Nanobody mutations against a Microlunatus SurA N-terminal domain-containing protein

The surface this nanobody covers is a group of helices and their neighboring loops, mixing aliphatic side chains with glutamine, asparagine and exposed backbone. It belongs to a SurA N-terminal domain-containing protein from Microlunatus. All structures and binding outcomes here are computer predictions, not measurements.

Target sequence: MRPRFPAAPQRRLRLAATTVALLAVGLTAGCGDASPSVAAYVDGTTITSKQLDAAVAGVGSTVQEGQQVSPQAVLDAMVHGVIADHIAAKNNIVVTDAERGAALQGSNLEPLVSVPGAAEVAYDVADQQIVAQKIGPQPYLDQVAQQKVTLNPRYGVLDEQQKLIITDQSGSLAQPASPSPTPTP

Starting nanobody: EVQLVESGGGLVQAGDSLRLSCTASGRTFSFSDMAWFRQAPGKEREFVSVIIRGIGITDYADSVRGRFSISADSAKNTVYLQMNSLKPEDTAVYYCAVSEGLPSGDYPLTEKYDHWGQGTQVTVSS

In silico complex, binder last:
Amino acid sequence: MRPRFPAAPQRRLRLAATTVALLAVGLTAGCGDASPSVAAYVDGTTITSKQLDAAVAGVGSTVQEGQQVSPQAVLDAMVHGVIADHIAAKNNIVVTDAERGAALQGSNLEPLVSVPGAAEVAYDVADQQIVAQKIGPQPYLDQVAQQKVTLNPRYGVLDEQQKLIITDQSGSLAQPASPSPTPTP
Amino acid sequence: EVQLVESGGGLVQAGDSLRLSCTASGRTFSFSDMAWFRQAPGKEREFVSVIIRGIGITDYADSVRGRFSISADSAKNTVYLQMNSLKPEDTAVYYCAVSEGLPSGDYPLTEKYDHWGQGTQVTVSS
Repeated sequence: MRPRFPAAPQRRLRLAATTVALLAVGLTAGCGDASPSVAAYVDGTTITSKQLDAAVAGVGSTVQEGQQVSPQAVLDAMVHGVIADHIAAKNNIVVTDAERGAALQGSNLEPLVSVPGAAEVAYDVADQQIVAQKIGPQPYLDQVAQQKVTLNPRYGVLDEQQKLIITDQSGSLAQPASPSPTPTP
Repeated sequence: EVQLVESGGGLVQAGDSLRLSCTASGRTFSFSDMAWFRQAPGKEREFVSVIIRGIGITDYADSVRGRFSISADSAKNTVYLQMNSLKPEDTAVYYCAVSEGLPSGDYPLTEKYDHWGQGTQVTVSS
């Protein structure tokens, strides 16, 4: 039942993000409450729809028959990866590649590390656990609640405290529901 | 401590649908696995479905694949199991479970999960 992935690990180069952050500033000047190119803003960091699509495709390339990918869950992971980076910076924490490797070892996320697009999601999840372990679970969750996140409305509505997408299905009318329980036979 | 409460069980006829819900109270991380297991009378508890919330992957036991659908509202710490085309063989107590650690590949195994609900009965008559 485990997902199976290629074994070629790739390092996530968080250090290269310092140079990329300078280039992203110019793209946020779009009109409207959400540019079509933006999936979320996290305290001045932009997650683009292209980044989300690549991540969903990458994770999707790892699924086996009967498994499905939720784009909303992938976006949640990417948002919370940025939150973890911000919390780490605020607390003067550096997350090392060795710590990420150790956290992912034996997990069902480990195979994603060798898959373009999916590796980012695996590291985003690992960073949340690593930072939470270093500062304590409750202080971590308290600092998550302090993050400023703006979600593109086409991906849903964000819970104000947890910064997670609300996917409430209780209002759904998806009853396939014209049972003709004809008692013919 | 995390507590899980299932709901939505009941008595239905073969071919009917049911939707189970499970809500976790207390603190969980957004990446925790949430799963459904079931136990029929005289049998061991068996894996039904999982959602790997940290990456949005779902999986199913072969016996339910194509008929059951798992989903989650992570902000509410709630997981759902939509059960369609129910059969008498689906009769069981259904349990929700959550793991506190990073997702692992052993998600069909009961020892992977740290917290369990008390279960909800599903009975499918012919």

Numbering runs sequentially along each chain, not by an antibody scheme. Mutations are always in the binder. Each design is built on and compared with the reference, the best design so far, beginning with the starting nanobody.

1. In CDR2, I55 rests against target L109, L112 and V121. In CDR3, S104 makes a backbone hydrogen bond to target N108, and D106 has no lasting contact. What do I55F, S104K and D106S do together?

Result: The design underperforms in silico, and no reliable binding mode emerges. Phenylalanine may crowd the aliphatic patch, though the other mutations could equally be responsible.

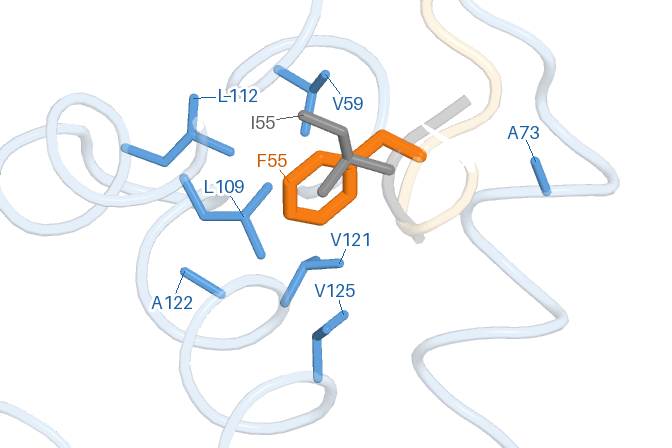
I55F near target L109, L112 and V121, with the old side chain gray, the new one orange and target residues blue. Here and below, any dashes link polar atoms that lie close in one sampled model; a bond that most other predictions lack is treated as absent in the text.

2. In CDR1, F29 lies against target A132, P137 and L141, while D33 makes no consistent contact. How do F29Y and D33N fare?

Result: They outperform the reference in silico and are carried forward. Y29 keeps A132, and N33 grazes target N108. Removing a charge beside that amide may help, but neither mutation is tested alone.

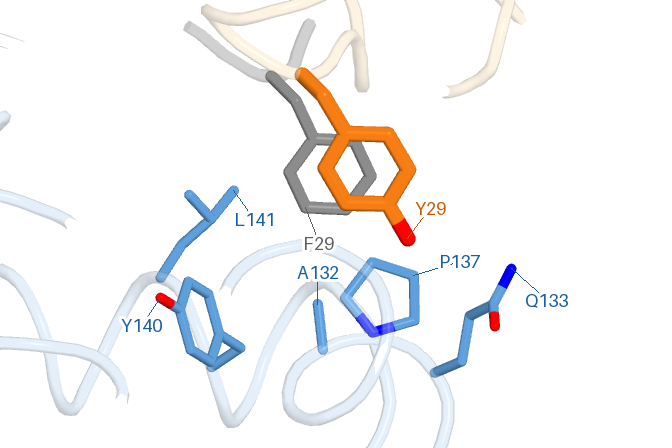
F29Y near target A132, P137 and L141.

3. Y29 touches target A132, F31 lies along V125, Q128 and Q129, and G54 skims A73, A77, V121 and V125. In CDR3, L102 contacts target A103, V125, A126 and Q129. What follows from Y29F, F31S, G54S and L102Y?

Result: In silico the design underperforms badly, with no dependable placement. Losing the ring at 31 while adding one at 102 plausibly spoils the fit around target V125 and Q129.

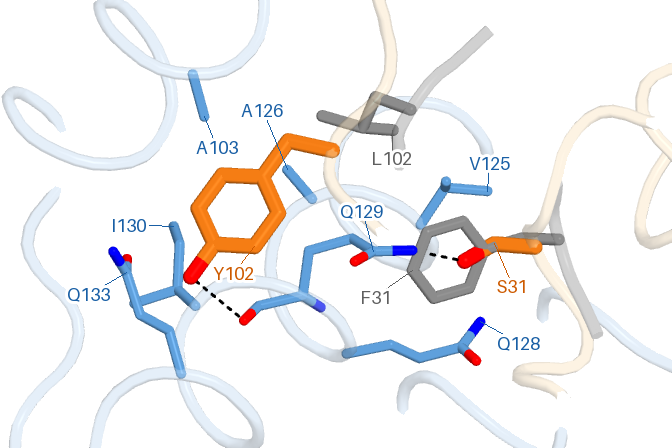
L102Y and F31S near target V125, Q128 and Q129.

4. Y29 and F31 meet the target helix spanning V125 to A132, CDR2's I57 touches target V59, V63 and Q67, and CDR3's K112 has no regular partner. What about Y29L, F31N, I57T and K112E?

Result: This set underperforms by a wide margin in silico and cannot be placed confidently. Polar replacements at 31 and 57 probably give up useful nonpolar packing.

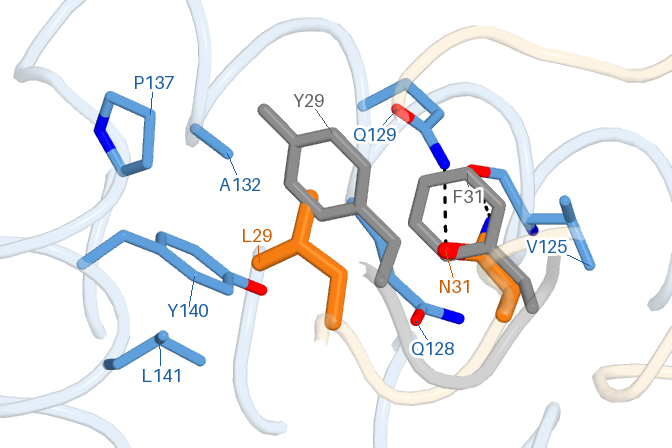
F31N and Y29L near target V125, Q128, Q129 and A132.

5. Y29 contacts target A132, I57 sits by V59, V63 and Q67, and N33 and S104 both reach target N108. How does the reference respond to Y29E, N33D, I57L and S104G?

Result: The design strongly underperforms in silico, leaving the binding mode unresolved. New acidic groups in CDR1 or leucine's different branching could be at fault.

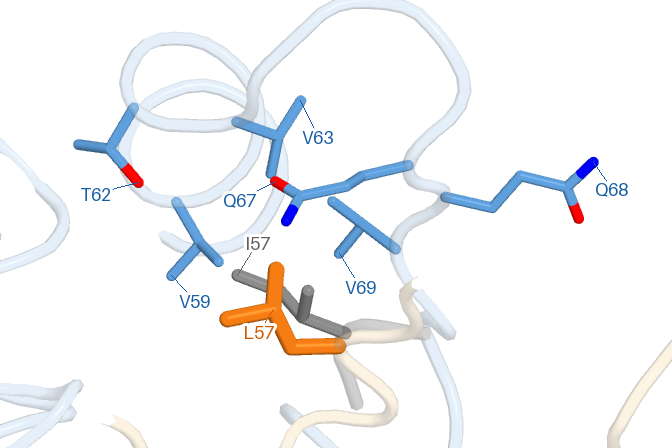
I57L near target V59, V63 and Q67, with the variant laid onto the earlier design's pose.

6. G54 skims target A73, A77, V121 and V125, CDR3's G101 brushes Q129, and S104 bonds to N108. What is the effect of G54H, G101K and S104F?

Result: No trustworthy complex forms, and the design heavily underperforms in silico. Each mutation adds considerable bulk, so crowding is a reasonable guess.

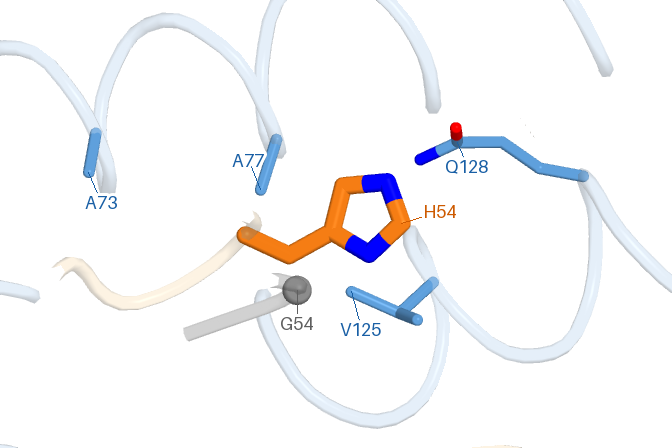
G54H near target A73, A77, V125 and Q128.

7. CDR2's T58 pairs backbone to backbone with target Q68. L102 lies against target A103, V125, A126 and Q129, and its backbone bonds to Q129. What happens with T58I and L102K?

Result: The pair underperforms in silico, and the binder repositions. I58 keeps the backbone bond and framework R65 gains target G66, but K102 only brushes S107 and Q129. A charged side chain probably suits this largely nonpolar pocket poorly.

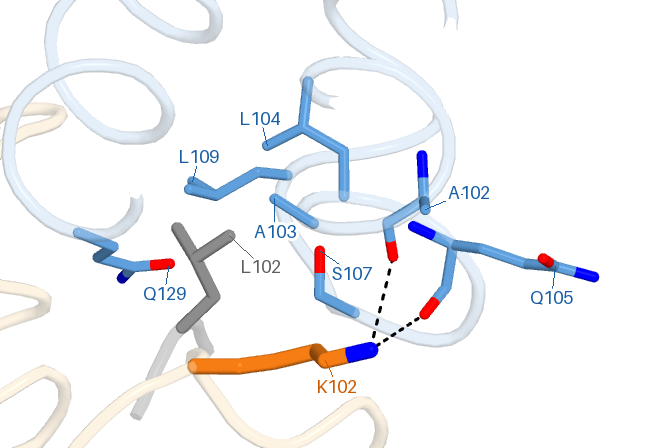
L102K near target A103, S107, L109 and Q129.

8. CDR1's S30 touches target L164, CDR2's I52 touches N108, L102 occupies the pocket by A103 and V125, and CDR3's G105 shares a backbone bond with target G106. How do S30L, I52L, L102Q and G105D compare?

Result: They underperform severely in silico. L30 adds target D76 and H80, but L52 loosens from N108, Q102 merely skims G106 and S107, and D105 loses its bond. The CDR3 losses seem to outweigh gains elsewhere.

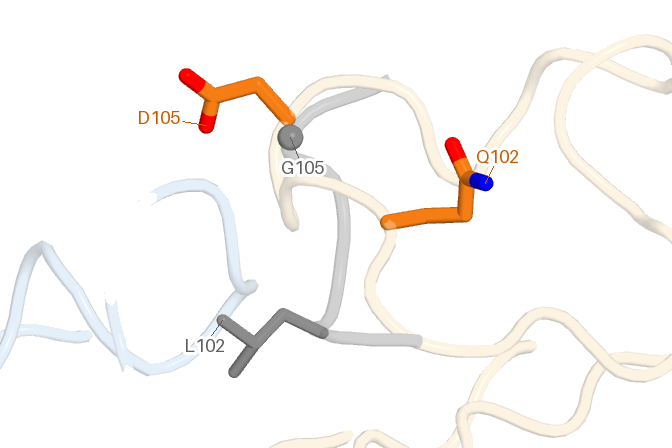
L102Q and G105D, with the old binder laid onto the new pose and no target residue near enough to draw.

9. G54 lightly touches target A73, A77, V121 and V125, I57 meets V59, V63 and Q67, and L102 sits between A103 and V125. What comes of G54S, I57V and L102I?

Result: This design outperforms the reference in silico and replaces it. I102 keeps leucine's contacts and adds target L109, which S54 also grazes. V57 gives up target V59, I55 picks it up, and N33 now hydrogen-bonds to N108. These modest shape changes appear to refine the fit collectively.

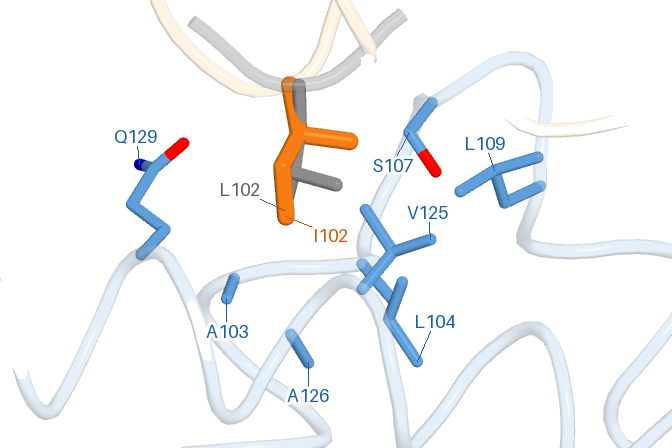
L102I near target A103, L109, V125, A126 and Q129.

10. N33 bonds to target N108, I52 leans on that same residue, V57 touches V63 and Q67, and I102 fills the pocket by A103 and V125. Where do N33Y, I52L, V57L and I102T lead?

Result: They greatly underperform in silico, with no credible placement. Threonine branches like isoleucine but offers less nonpolar surface, and tyrosine may disturb the N108 bond. Neither effect is isolated.

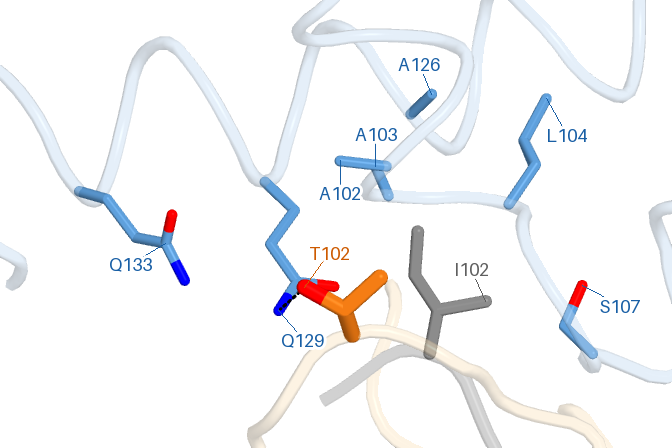
I102T near target A103, A126 and Q129.

11. I52 contacts target N108, I102 holds its pocket, and G105 pairs with the backbone of target G106. What do I52P, I102L and G105P bring?

Result: The binder moves and underperforms markedly in silico. P52 loses contact, L102 relocates to target Y140, and P105 meets S107, L109 and Q129. Binder F31 leaves V125, and the N33 bond disappears. Leucine fits the pocket in earlier designs, so the prolines, which restrict the backbone and lack its NH, are likelier causes.

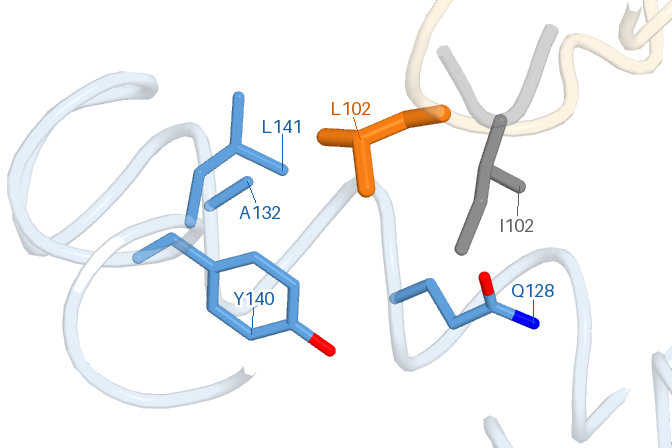
I102L near target Q128, A132, Y140 and L141, with the old binder laid onto the new pose.

12. Y29 grazes target P137, I55 lies on V59, L109 and L112, G101 brushes Q129, and G105 bonds to G106. How do Y29H, I55Y, G101N and G105D perform?

Result: In silico they underperform by a long way, and the binding mode is uncertain. A ring at 55 may again fit poorly, or replacing the glycines may strain CDR3.

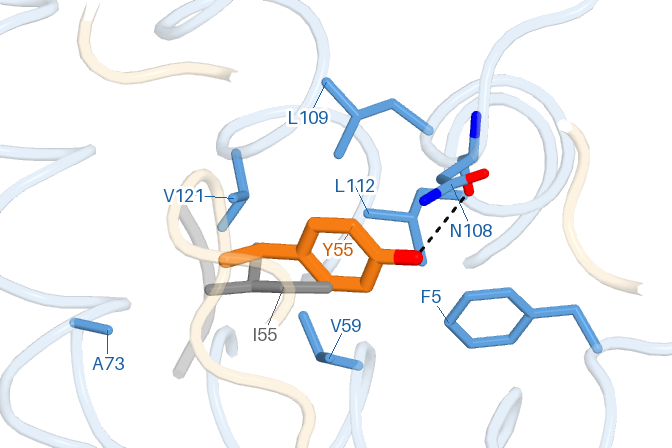
I55Y near target V59, L109, L112 and V121.

13. N33 hydrogen-bonds to target N108, and T58 lightly touches Q67 and Q68. What changes with N33Y and T58L?

Result: The design underperforms in silico. L58 gains a backbone bond with target Q68 and contact with L173, but Y33 has no stable partner. Binder F31 also loses V125, and S30 loses L164. A weaker CDR1 fit may outweigh the additions.

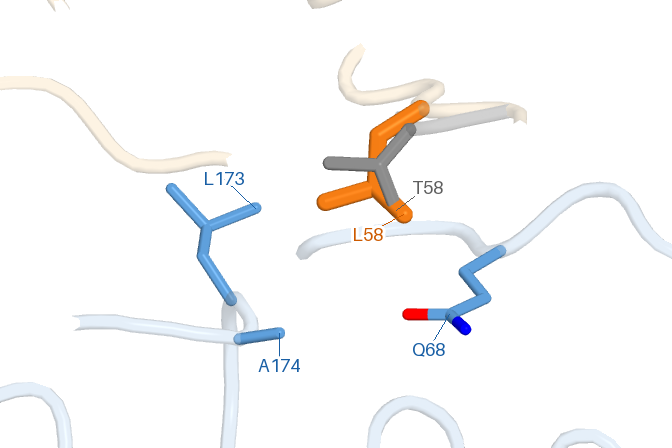
T58L near target Q68, L173 and A174, with the old binder laid onto the new pose.

14. CDR1's R27 rests on target P137, while CDR3's S99, T110 and K112 make no sustained contact. What is the outcome of R27Q, S99K, T110E and K112E?

Result: The combination outperforms in silico and becomes the reference. None of the new residues touches the target consistently, although Y29 gains target Q129 and V57 gains V69. Direct contacts do not explain the improvement; altered charge or loop shape might.

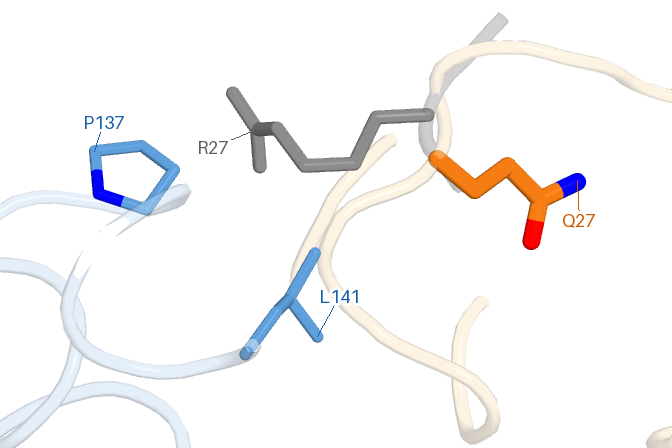
R27Q near target P137 and L141.

15. S30 touches target L164, S54 touches L109, and CDR3's Y107 skims Q67 and N108. How do S30W, S54L and Y107R turn out?

Result: They underperform substantially in silico. W30 adds target D76, A77 and a hydrogen bond to Q128, and L54 adds V125. However, R107 loses contact, binder F31 loses Q129, and V57 loses V69. The added bulk may push neighboring residues out of place.

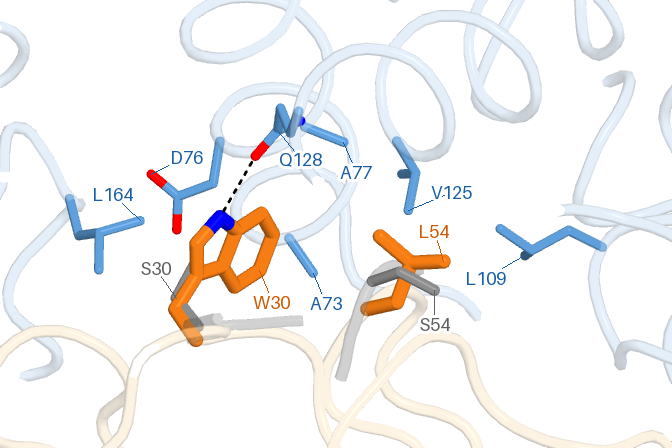
S30W and S54L near target D76, L109, V125, Q128 and L164.

16. CDR2's R53 grazes target A73, and V57 contacts V63, Q67 and V69. CDR3's P103 skims target G106 to N108, and G105 bonds to G106. What do R53I, V57Q, P103N and G105T produce?

Result: This design underperforms in silico despite new hydrogen bonds from Q57 to target Q67 and from N103 to N108. I53 and T105 keep the old contacts, but Q57 loses V69 and binder F31 loses V125. The polar gains apparently fail to repay the lost nonpolar packing.

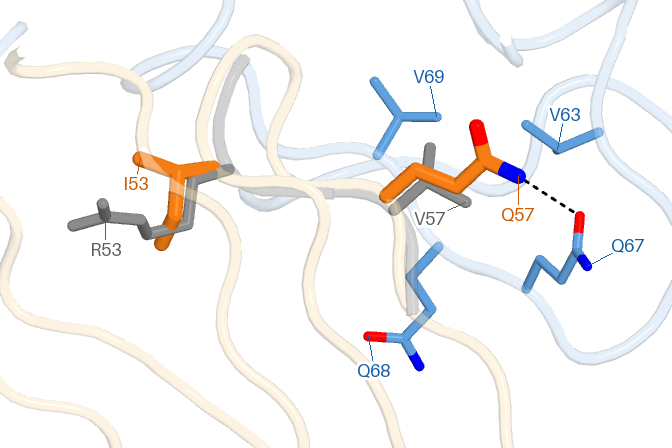
V57Q and R53I, with target V63, Q67, Q68 and V69.

17. Y29 and F31 lie along the target helix from V125 to A132, and G101 brushes Q129. I55 touches target V59 and L109 and pairs with the backbone of S70. What happens with Y29N, F31I, I55Q and G101Y?

Result: The design underperforms dramatically in silico, without a convincing placement. Removing both CDR1 rings and putting an amide in the aliphatic patch probably costs packing, though individual effects cannot be separated.

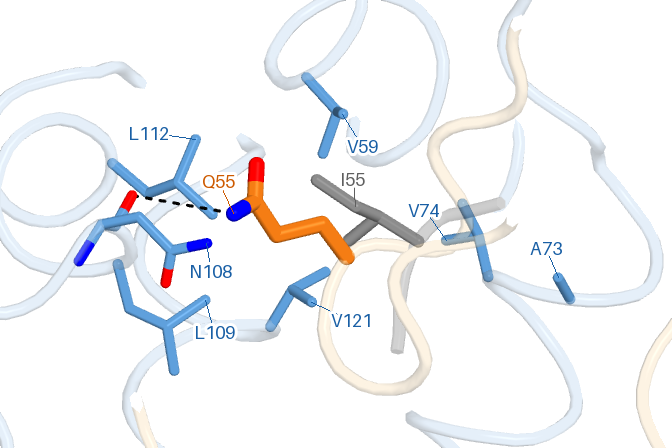
I55Q near target V59, L109, L112 and V121.

The best overall is design 14, which far outperforms the starting nanobody in silico and has a confidently predicted interface. It carries R27Q, F29Y, D33N, G54S, I57V, S99K, L102I, T110E and K112E.

Final nanobody: EVQLVESGGGLVQAGDSLRLSCTASGQTYSFSNMAWFRQAPGKEREFVSVIIRSIGVTDYADSVRGRFSISADSAKNTVYLQMNSLKPEDTAVYYCAVKEGIPSGDYPLEEEYDHWGQGTQVTVSS

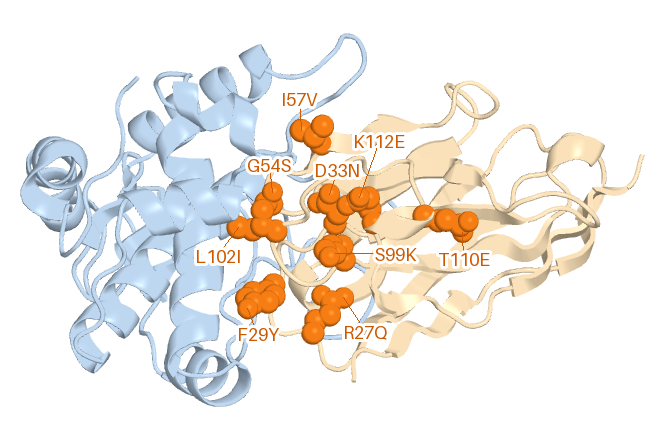
The final complex, with the target pale blue, the binder pale orange and side chains that differ from the start as orange spheres.

What does this target want from a binder? The predictions favor closely fitted nonpolar side chains: isoleucine or leucine at 102 in the pocket of target A103, V125 and A126, phenylalanine at 31 along V125, Q128 and Q129, and an aromatic at 29 by A132. In CDR2 they favor isoleucine at 55 against target V59 and L109, and valine or isoleucine at 57 against V63.

Around this core they favor small residues at 30 and 54, asparagine at 33 for target N108, and glycine at 101 and 105. Hydrogen bonds from the binder's backbone complete the modelled interface: I55 to target S70, T58 to Q67, I102 to Q129, G105 to G106, and framework A72 and A75 to T167 and Q162.

The predictions argue against polar or charged residues at 31, 55, 57 and 102, rings at 55 and 102, bulk at 30 and 54, and prolines at 52 and 105. Extra contacts accompany poorer results when F31 loses part of its hold. Because every design combines mutations, these preferences are inferred from patterns and are not established for single positions.